Biochemist: How does a nanobody grip a site made mostly of loops, where small residues leave backbone exposed among scattered charges and a few greasy side chains? This one is on a head decoration protein from Pseudomonadota.

The target sequence is: MANTNIATGFKPVGARGGSYSGQINRYYVPASDATALFIGDPVVIAGDGDTTGVASVTRATAGTAGRVTGVVVGFDPDPTIRTNGYRAASTAAYVLVADDPDLICEVQEDAVGGALAAVDIGLNADMIAGSGSTATKLSGFQLDTSTKATTATLQLRILGFVQRADNEVGANAKVLVRFNTPTETGAAGSTGV

The starting nanobody is: QVQLVESGGGSVQAGGSLRLSCAASGTTSGIKTMGWFRQAPGKEREGVAALLTKYGITYYADSVKGRFTVSLDNAKNTVYLQMNSLKPEDTALYYCAATEELVRNGYDPDFMDYWGQGTQVTVSA

Co-folded model of the target and the binder:
């Protein structure tokens, strides 16, 4: 059976395939930020903060060696977020971000440059942006298979395929990735293998 | 700095065809996604088609699949929208847009950095 092409963004995972147990920190998103945020969206430090000193994040840019601080895993309680299930555009909010420097995530590959195969494990690739779903409340981000290469500035490192019965090697498989351009290490990423 | 200039709009009878062009100029080497949007009077702007420039991968709105084709001429930095089997509901102001970000759903206006001024398409019954 072929994998279903349904983007859900990045899902932080723990060792041995369990739930994520690394650090989660609270960040600010100002009302001036016109980009909606969904669970599973990658974010990057914006370089400012709120009036109390909470650092701001914004949705990370797909491609162009864009840096990543972490992945949205939740939101502070707020009446509008409770109703919508995501941070709507132009709404001041506090978001919960999985920002462990060694963060590993599941993400679906988009198959646009051909499906990933076992030989691609160890290569780098960029992420590709997509609209979040107001139905599922989840991110539209995927891994862009057309960008797979050894290039050090590509945003993701492919670590392997998710080992579950509903996931097979082939188009739109879920893969395990690490961010190759994190903000917390300071430098550009490493060359893939 | 990128400038986008659309051309090829006009009036056509239902069932006819038109080909729109979008010429990109300026510092275009960073553009990764180009798209076509349209806006009918009194309606919101909606995505029509998008193209990832590296491999020419295309996306289409359901309302135009099978009728519209987007393509890229890399030598001229020009994206085309071939519109076949036109219907009166295709009447709109058509915009070209571009971004330096990889965007799977290039028809979402919130992802676009650069916009053209638009070209009118009118389809008569």
């Amino acid at each position: 059976m072929a994998n279903t092409n349904i983007a859900t963004g990045f899902k932080p995972v723990g060792a041995r395939g369990g739930s994520y147990s690394g650090q989660i920190n609270r960040y600010y998103v100002p009302a001036s930020d016109a980009t909606a945020l969904f669970i599973g969206d990658p974010v990057v430090i914006a370089g400012d903060g709120d009036t109390t000193g909470v650092a701001s994040v914004t949705r990370a840019t797909a491609g162009t060696a864009g840096r990543v601080t972490g992945v949205v895993v939740g939101f502070d309680p707020d009446p509008t977020i409770r109703t919508n299930g995501y941070r709507a555009a132009s709404t001041a909010a506090y978001v919960l971000v999985a920002d462990d420097p060694d963060l590993i995530c599941e993400v679906q590959e988009d198959a646009v440059g051909g499906a990933l195969a076992a030989v691609d494990i160890g290569l780098n690739a960029d992420m590709i942006a997509g609209s979040g779903s107001t139905a599922t409340k989840l991110s539209g981000f995927q891994l862009d298979t057309s960008t797979k290469a050894t290039t050090a500035t590509l945003q993701l490192r492919i670590l392997g395929f998710v080992q579950r019965a509903d996931n097979e090697v082939g188009a739109n498989a879920k893969v395990l990735v690490r961010f190759n351009t994190p903000t917390e290490t300071g430098a550009a990423g490493s060359t893939g293998v | 700095q990128v400038q986008l200039v659309e051309s090829g709009g006009g009036s056509v009878q239902a069932g006819g065809s038109l080909r729109l062009s979008c010429a990109a100029s300026g510092t275009t080497s960073g553009i990764k996604t180009m798209g076509w949007f349209r806006q009918a009077p009194g309606k919101e702007r909606e995505g029509v088609a998008a193209l990832l420039t590296k491999y020419g991968i295309t996306y289409y709105a359901d309302s135009v699949k099978g009728r519209f084709t987007v393509s890229l001429d890399n030598a001229k930095n020009t994206v085309y929208l071939q519109m076949n089997s036109l219907k009166p509901e295709d009447t709109a102001l058509y915009y070209c847009a571009a971004t330096e970000e990889l965007v799977r759903n290039g028809y979402d206006p919130d992802f676009m950095d650069y916009w053209g001024q638009g070209t009118q398409v009118t389809v008569s019954a």

Structural biologist: The structures and the effects of every change are computed, not measured. Numbering runs sequentially along each chain, without an antibody scheme. Initially, the binder's CDR2 touches target V112, I128 and S146. In its CDR3, E101 forms a salt bridge with target R59, while L102 and R104 hydrogen-bond to target backbone. Each variant is compared with the baseline, the best design so far.

Biochemist: Is binding lost with T28->I and I57->T?

Structural biologist: No, the prediction is a gain, and this becomes the baseline. In CDR2, threonine keeps isoleucine's packing against target V112 and adds a hydrogen bond to target S146, plausibly suiting a partly polar patch. Binder Y59 also reaches that valine, though binder Y55 and E100 each lose a hydrogen bond. Position 28 in CDR1 makes no steady contact, but neither change is isolated.

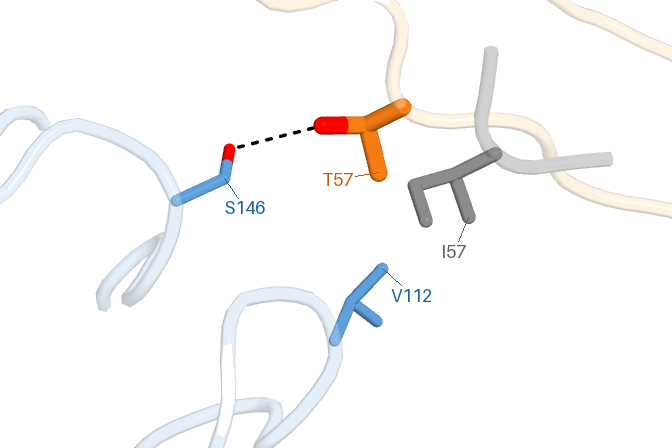
I57->T beside target V112 and S146, with the old side chain gray, the new one orange and target residues blue. The close-ups each come from a single predicted structure, whose polar contacts are dashed; the text follows the consensus of the predictions, so the two can differ.

Biochemist: What consequence do Y55->F and L102->I have for binding?

Structural biologist: Predicted binding becomes much weaker, with no reliable pose. Binder Y55 normally lies against target S146 and T147, while L102 bonds backbone to backbone with target A62 and A129 and nestles against G63, D126 and I128. Isoleucine branches closer to the backbone and may disturb that fit.

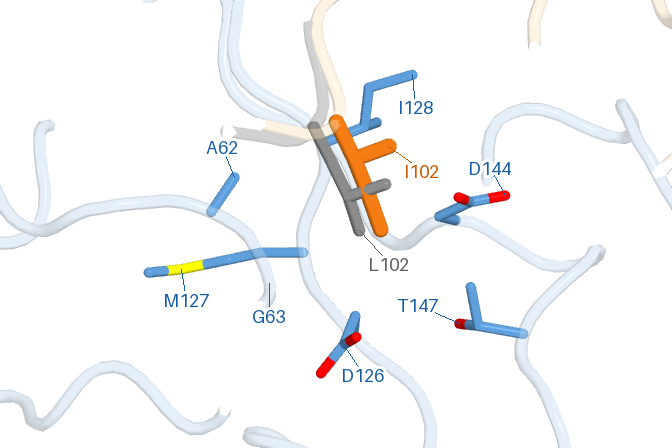
L102->I among target A62, G63, D126 and I128.

Biochemist: True or false: V103->I with R104->L would favor binding.

Structural biologist: False; the pair is predicted to disfavor it strongly, leaving the pose uncertain. Binder V103 only grazes the target, but R104 packs against target I128 and Q142 and hydrogen-bonds to A129, G140 and Q142. Leucine has no side-chain donors, which makes it the likelier culprit.

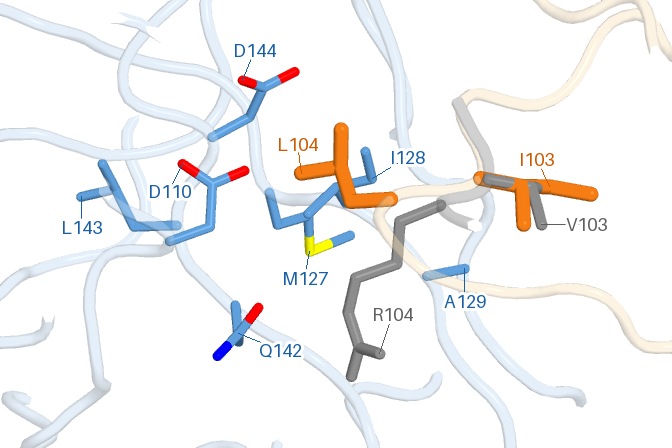
R104->L and V103->I, laid onto the earlier pose, near target I128, A129 and Q142.

Biochemist: Would Y55->F with F111->Y likely compromise the hold?

Structural biologist: Yes, the modelled hold loosens. F55 keeps target S146 but loses T147. In CDR3, F111 rests on target R59 and A129 through S131; tyrosine trades the S131 packing for hydrogen bonds to the G130 and S131 backbone. Extra bonds need not pay, since polar groups must shed water to form them.

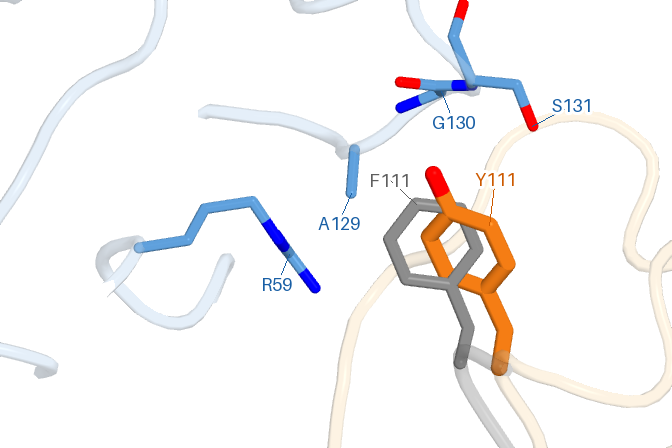
F111->Y beside target R59, A129, G130 and S131.

Biochemist: Is binding lost with Y55->W, D110->E and F111->Y?

Structural biologist: Yes, predicted binding declines. W55 bonds to the backbone of target S146, but its T147 contact goes, as does binder T57's bond to S146. Binder position 110 goes from no steady contact to brushing target A34, and Y111 again bonds to target G130. Both variants carrying Y111 fall short, though both also alter Y55.

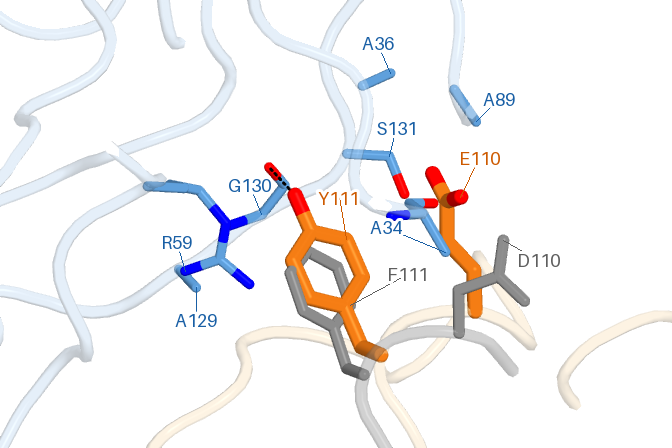
F111->Y and D110->E near target A34, R59, A129 and G130.

Biochemist: What do Y55->N and D108->L do to binding?

Structural biologist: It becomes weaker in the prediction. Asparagine hardly reaches target S146, where tyrosine covers both S146 and T147. In CDR3, L108 packs against target S131, which aspartate only skims, but that apparently cannot offset losing the ring.

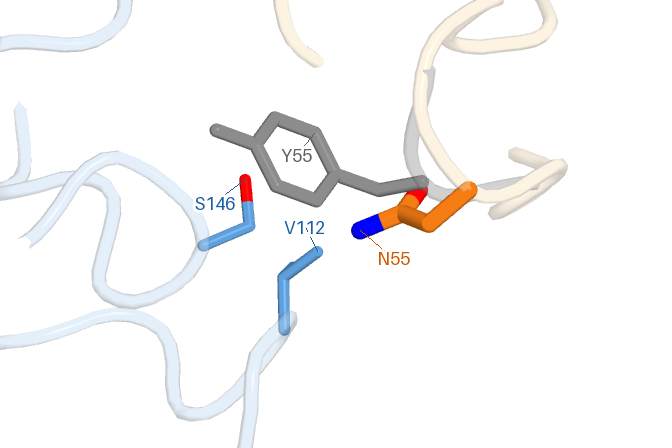
Y55->N near target V112 and S146, with the old binder laid onto the new pose.

Biochemist: True or false: Y59->V with F111->R would favor binding.

Structural biologist: False; computed binding falls sharply, and no dependable pose emerges. Binder Y59 in CDR2 hydrogen-bonds to target D110 and touches V112 and I128, a span valine probably cannot cover. R111 would also bring positive charge near target R59. Either could be responsible.

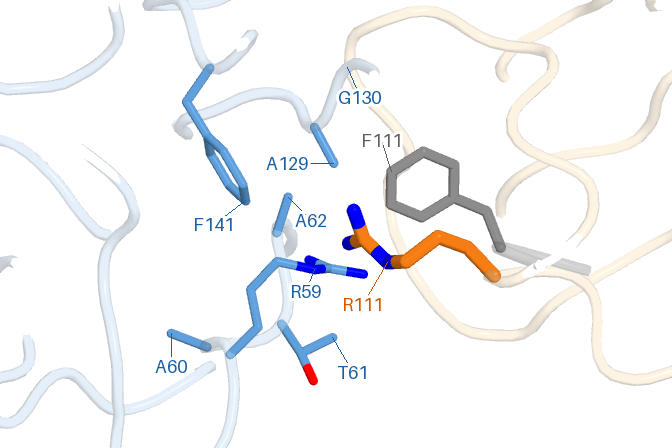
F111->R, laid onto the earlier pose, near target R59, A129 and G130.

Biochemist: Would F111->M with M112->L likely compromise the hold?

Structural biologist: Unlikely; the predicted hold tightens, and both changes enter the baseline. M111 keeps target A129 and G130 while dropping R59 and S131, and binder Y55 loses target S146. Binder position 112 has no steady contact either way. The contacts don't explain the gain, though flexible methionine may settle more easily against this loop.

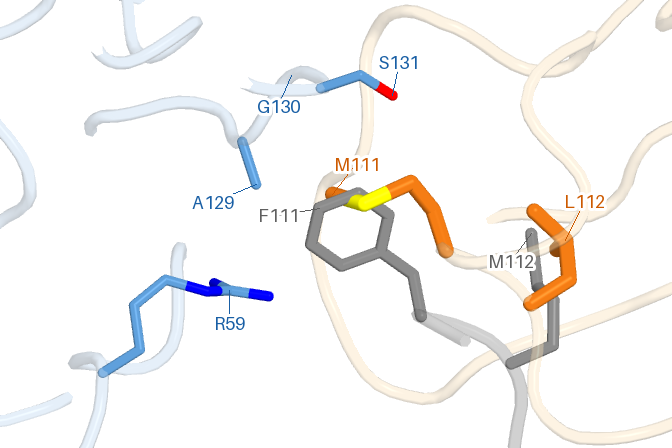
F111->M and M112->L near target R59, A129, G130 and S131.

Biochemist: Is binding lost with N105->F, M111->F and L112->M?

Structural biologist: Yes, it is expected to decline. The restored F111 only grazes target R59 and A129, and binder R104 loses packing against target G130. Binder positions 105 and 112 remain without steady contacts. This fits a preference for M111 with L112, although F105 clouds the comparison.

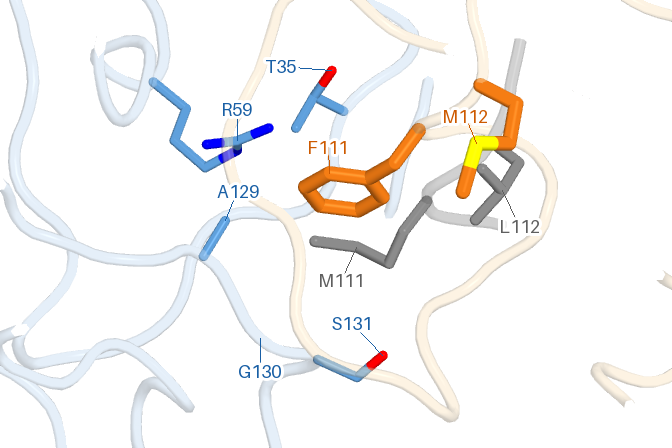
M111->F and L112->M near target R59, A129 and G130.

Biochemist: What consequence do K54->D, E100->D and N105->G have?

Structural biologist: Predicted binding becomes stronger, so all three carry forward. Binder positions 54, in CDR2, and 105, in CDR3, make no steady contact before or after. D100 brushes target T61 as well as T64. Binder Y59 actually loses target D110 and I128, and E101 loses target T61. Contacts offer no explanation; altered charge or glycine's backbone freedom might.

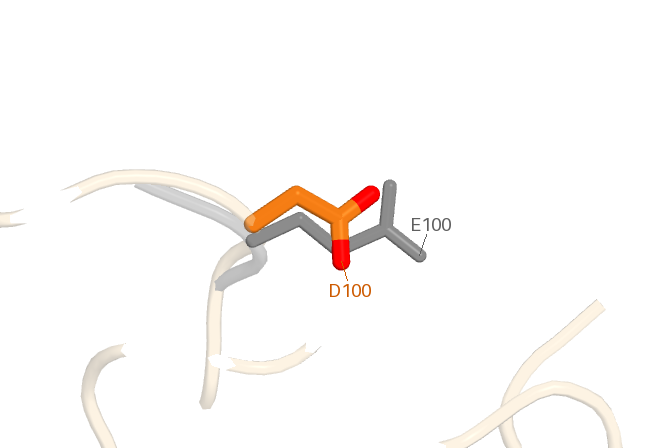
E100->D, with no target residue close enough to be drawn.

Biochemist: True or false: Y55->L, Y59->W and D108->Q would favor binding.

Structural biologist: False; they heavily disfavor it in the prediction. L55 shifts from target T147 to S146, W59 loses target V112, and binder T57 loses its hydrogen bond. Baseline D108 now packs against and bonds to target S131, whereas Q108 offers only a backbone bond. Binder E101 regains target T61, but several supports slip together.

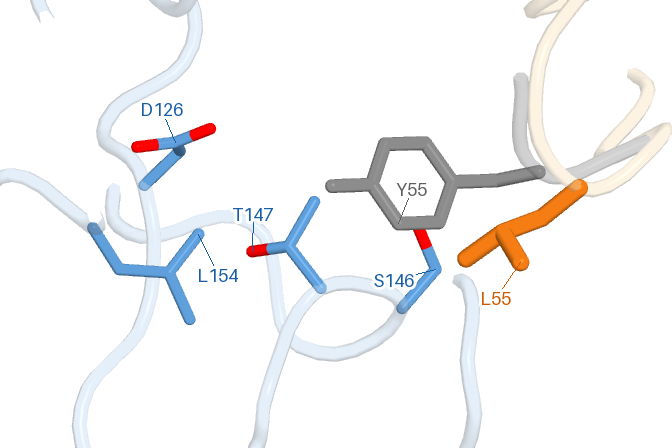
Y55->L near target S146 and T147.

Biochemist: Would S29->F with T99->S likely compromise the hold?

Structural biologist: Yes, the computed hold weakens. Neither position, in CDR1 and CDR3 respectively, touches the target steadily before or after. Any cause is presumably indirect, perhaps in how the loops are supported.

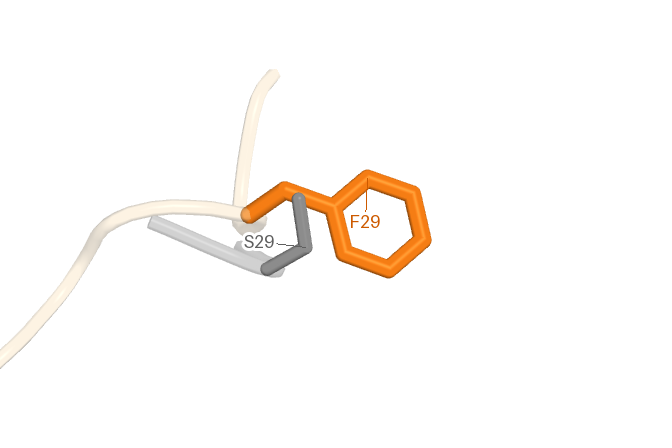
S29->F, with no target residue close enough to be drawn.

Biochemist: Is binding lost with L52->R, Y55->R and V103->I?

Structural biologist: Yes, the predicted decline is large. In CDR2, R52 trades packing on target I128 for a salt bridge with D144 and a bond to S146. R55 also bonds to target S146, while I103, like valine, makes only glancing contact. Binder T57 loses its hydrogen bond and D108 its packing. The new polar contacts may not repay uncovering a hydrophobic side chain and crowding two positive charges.

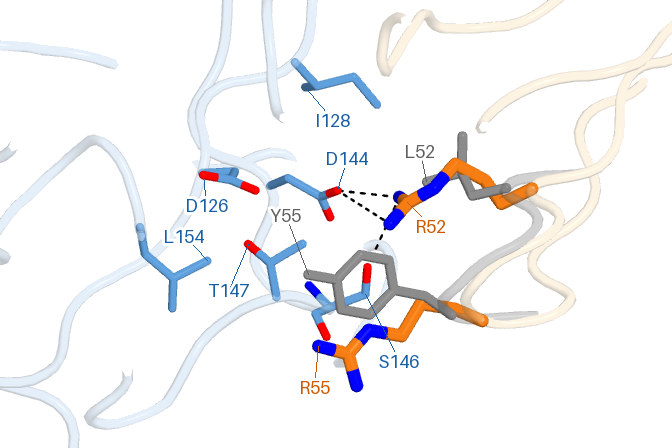
Y55->R and L52->R near target I128, D144, S146 and T147.

Biochemist: How do L102->Q and D108->Y affect binding?

Structural biologist: Modelled binding becomes far weaker. Q102 keeps both backbone bonds but loses packing against target D126 and I128. Y108 lies on target G130 and S131 without aspartate's hydrogen bond. Backbone pairing alone seems insufficient, though the two losses cannot be separated.

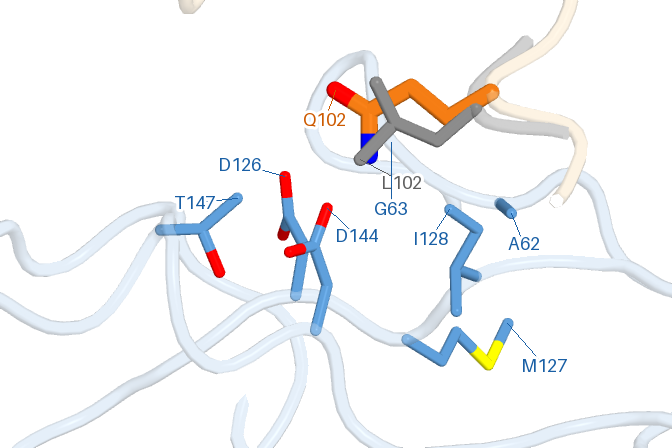
L102->Q among target A62, G63, D126 and I128.

Biochemist: True or false: Y59->G with L102->F would favor binding.

Structural biologist: False; predicted binding drops steeply, without a trustworthy pose. Glycine removes the ring that meets target V112, and phenylalanine may be too bulky for leucine's niche between target A62 and I128.

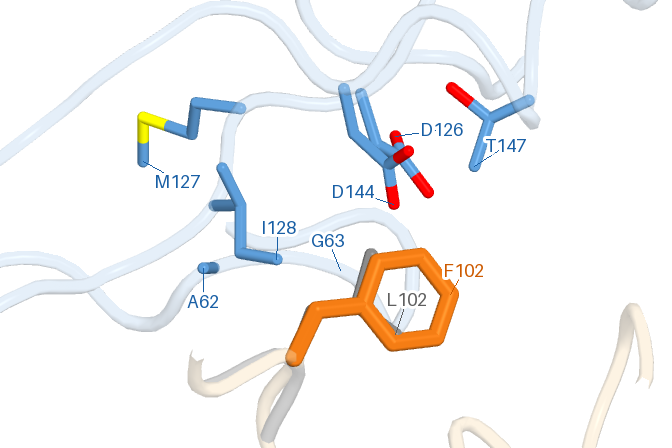
L102->F among target A62, G63, D126 and I128.

Biochemist: Would L52->F, Y59->I and D108->W likely compromise the hold?

Structural biologist: Yes, severely, according to the prediction, which finds no convincing pose. The original residues meet target I128, V112 and S131, respectively. Two bulkier side chains and a shorter one could spoil that fit, but the blame cannot be apportioned.

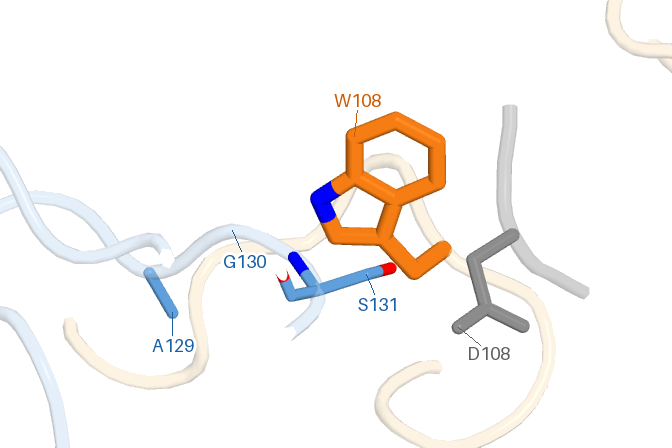
D108->W, laid onto the earlier pose, near target A129, G130 and S131.

Biochemist: Is binding lost with K32->L and R104->N?

Structural biologist: Yes, predicted binding declines greatly, and the pose changes. In CDR1, L32 loses lysine's contact with target T64. N104 leaves arginine's site around target I128 and Q142 and lands by F75, I81 and G85. Asparagine is polar but probably too short to maintain the original network.

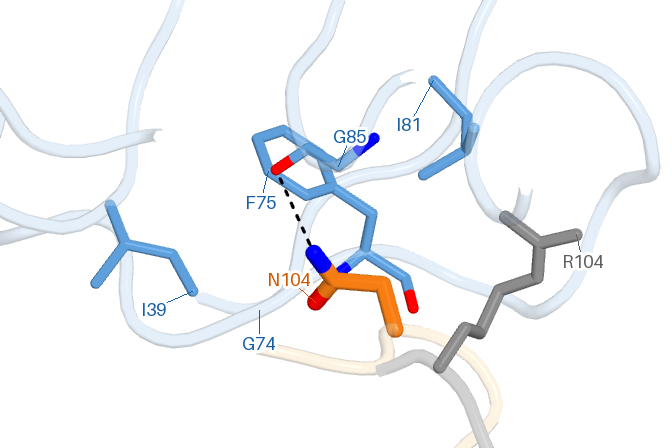
R104->N near target F75, I81 and G85, with the old binder laid onto the new pose.

Biochemist: Which design comes out best overall?

Structural biologist: The one combining T28->I, K54->D, I57->T, E100->D, N105->G, F111->M and M112->L. It is predicted to bind far better than the start, with a confidently modelled interface.

Its sequence is: QVQLVESGGGSVQAGGSLRLSCAASGTISGIKTMGWFRQAPGKEREGVAALLTDYGTTYYADSVKGRFTVSLDNAKNTVYLQMNSLKPEDTALYYCAATDELVRGGYDPDMLDYWGQGTQVTVSA

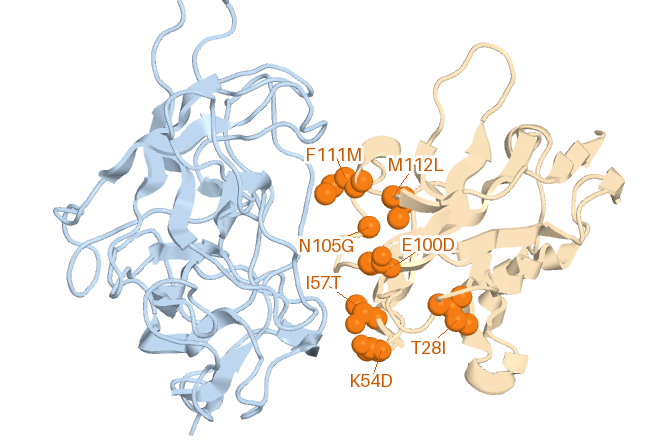
The final complex, target pale blue and binder pale orange, with side chains that differ from the start as orange spheres.

Biochemist: So what does this target want from a binder?

Structural biologist: The predictions favor a CDR3 that pairs with exposed target backbone and packs closely around it. That means leucine at binder 102 between target A62 and I128, and arginine at 104 reaching target G140 and Q142. Binder E101 supplies an acid for target R59, though it is never varied. Along target A129 to S131, the preferred design has a short acid at 108 and flexible methionine at 111.

In CDR2, they favor leucine at 52 against target I128, tyrosines at 55 and 59 against target T147 and V112, and a small hydroxyl-bearing residue at 57 for target S146. Binder K32 adds contact with target T64.

Because the changes come in groups, individual preferences remain inferences. Still, the predictions argue against replacing L102, R104 or either of those tyrosines, adding bulk at 108, or sacrificing snug packing just to gain polar contacts.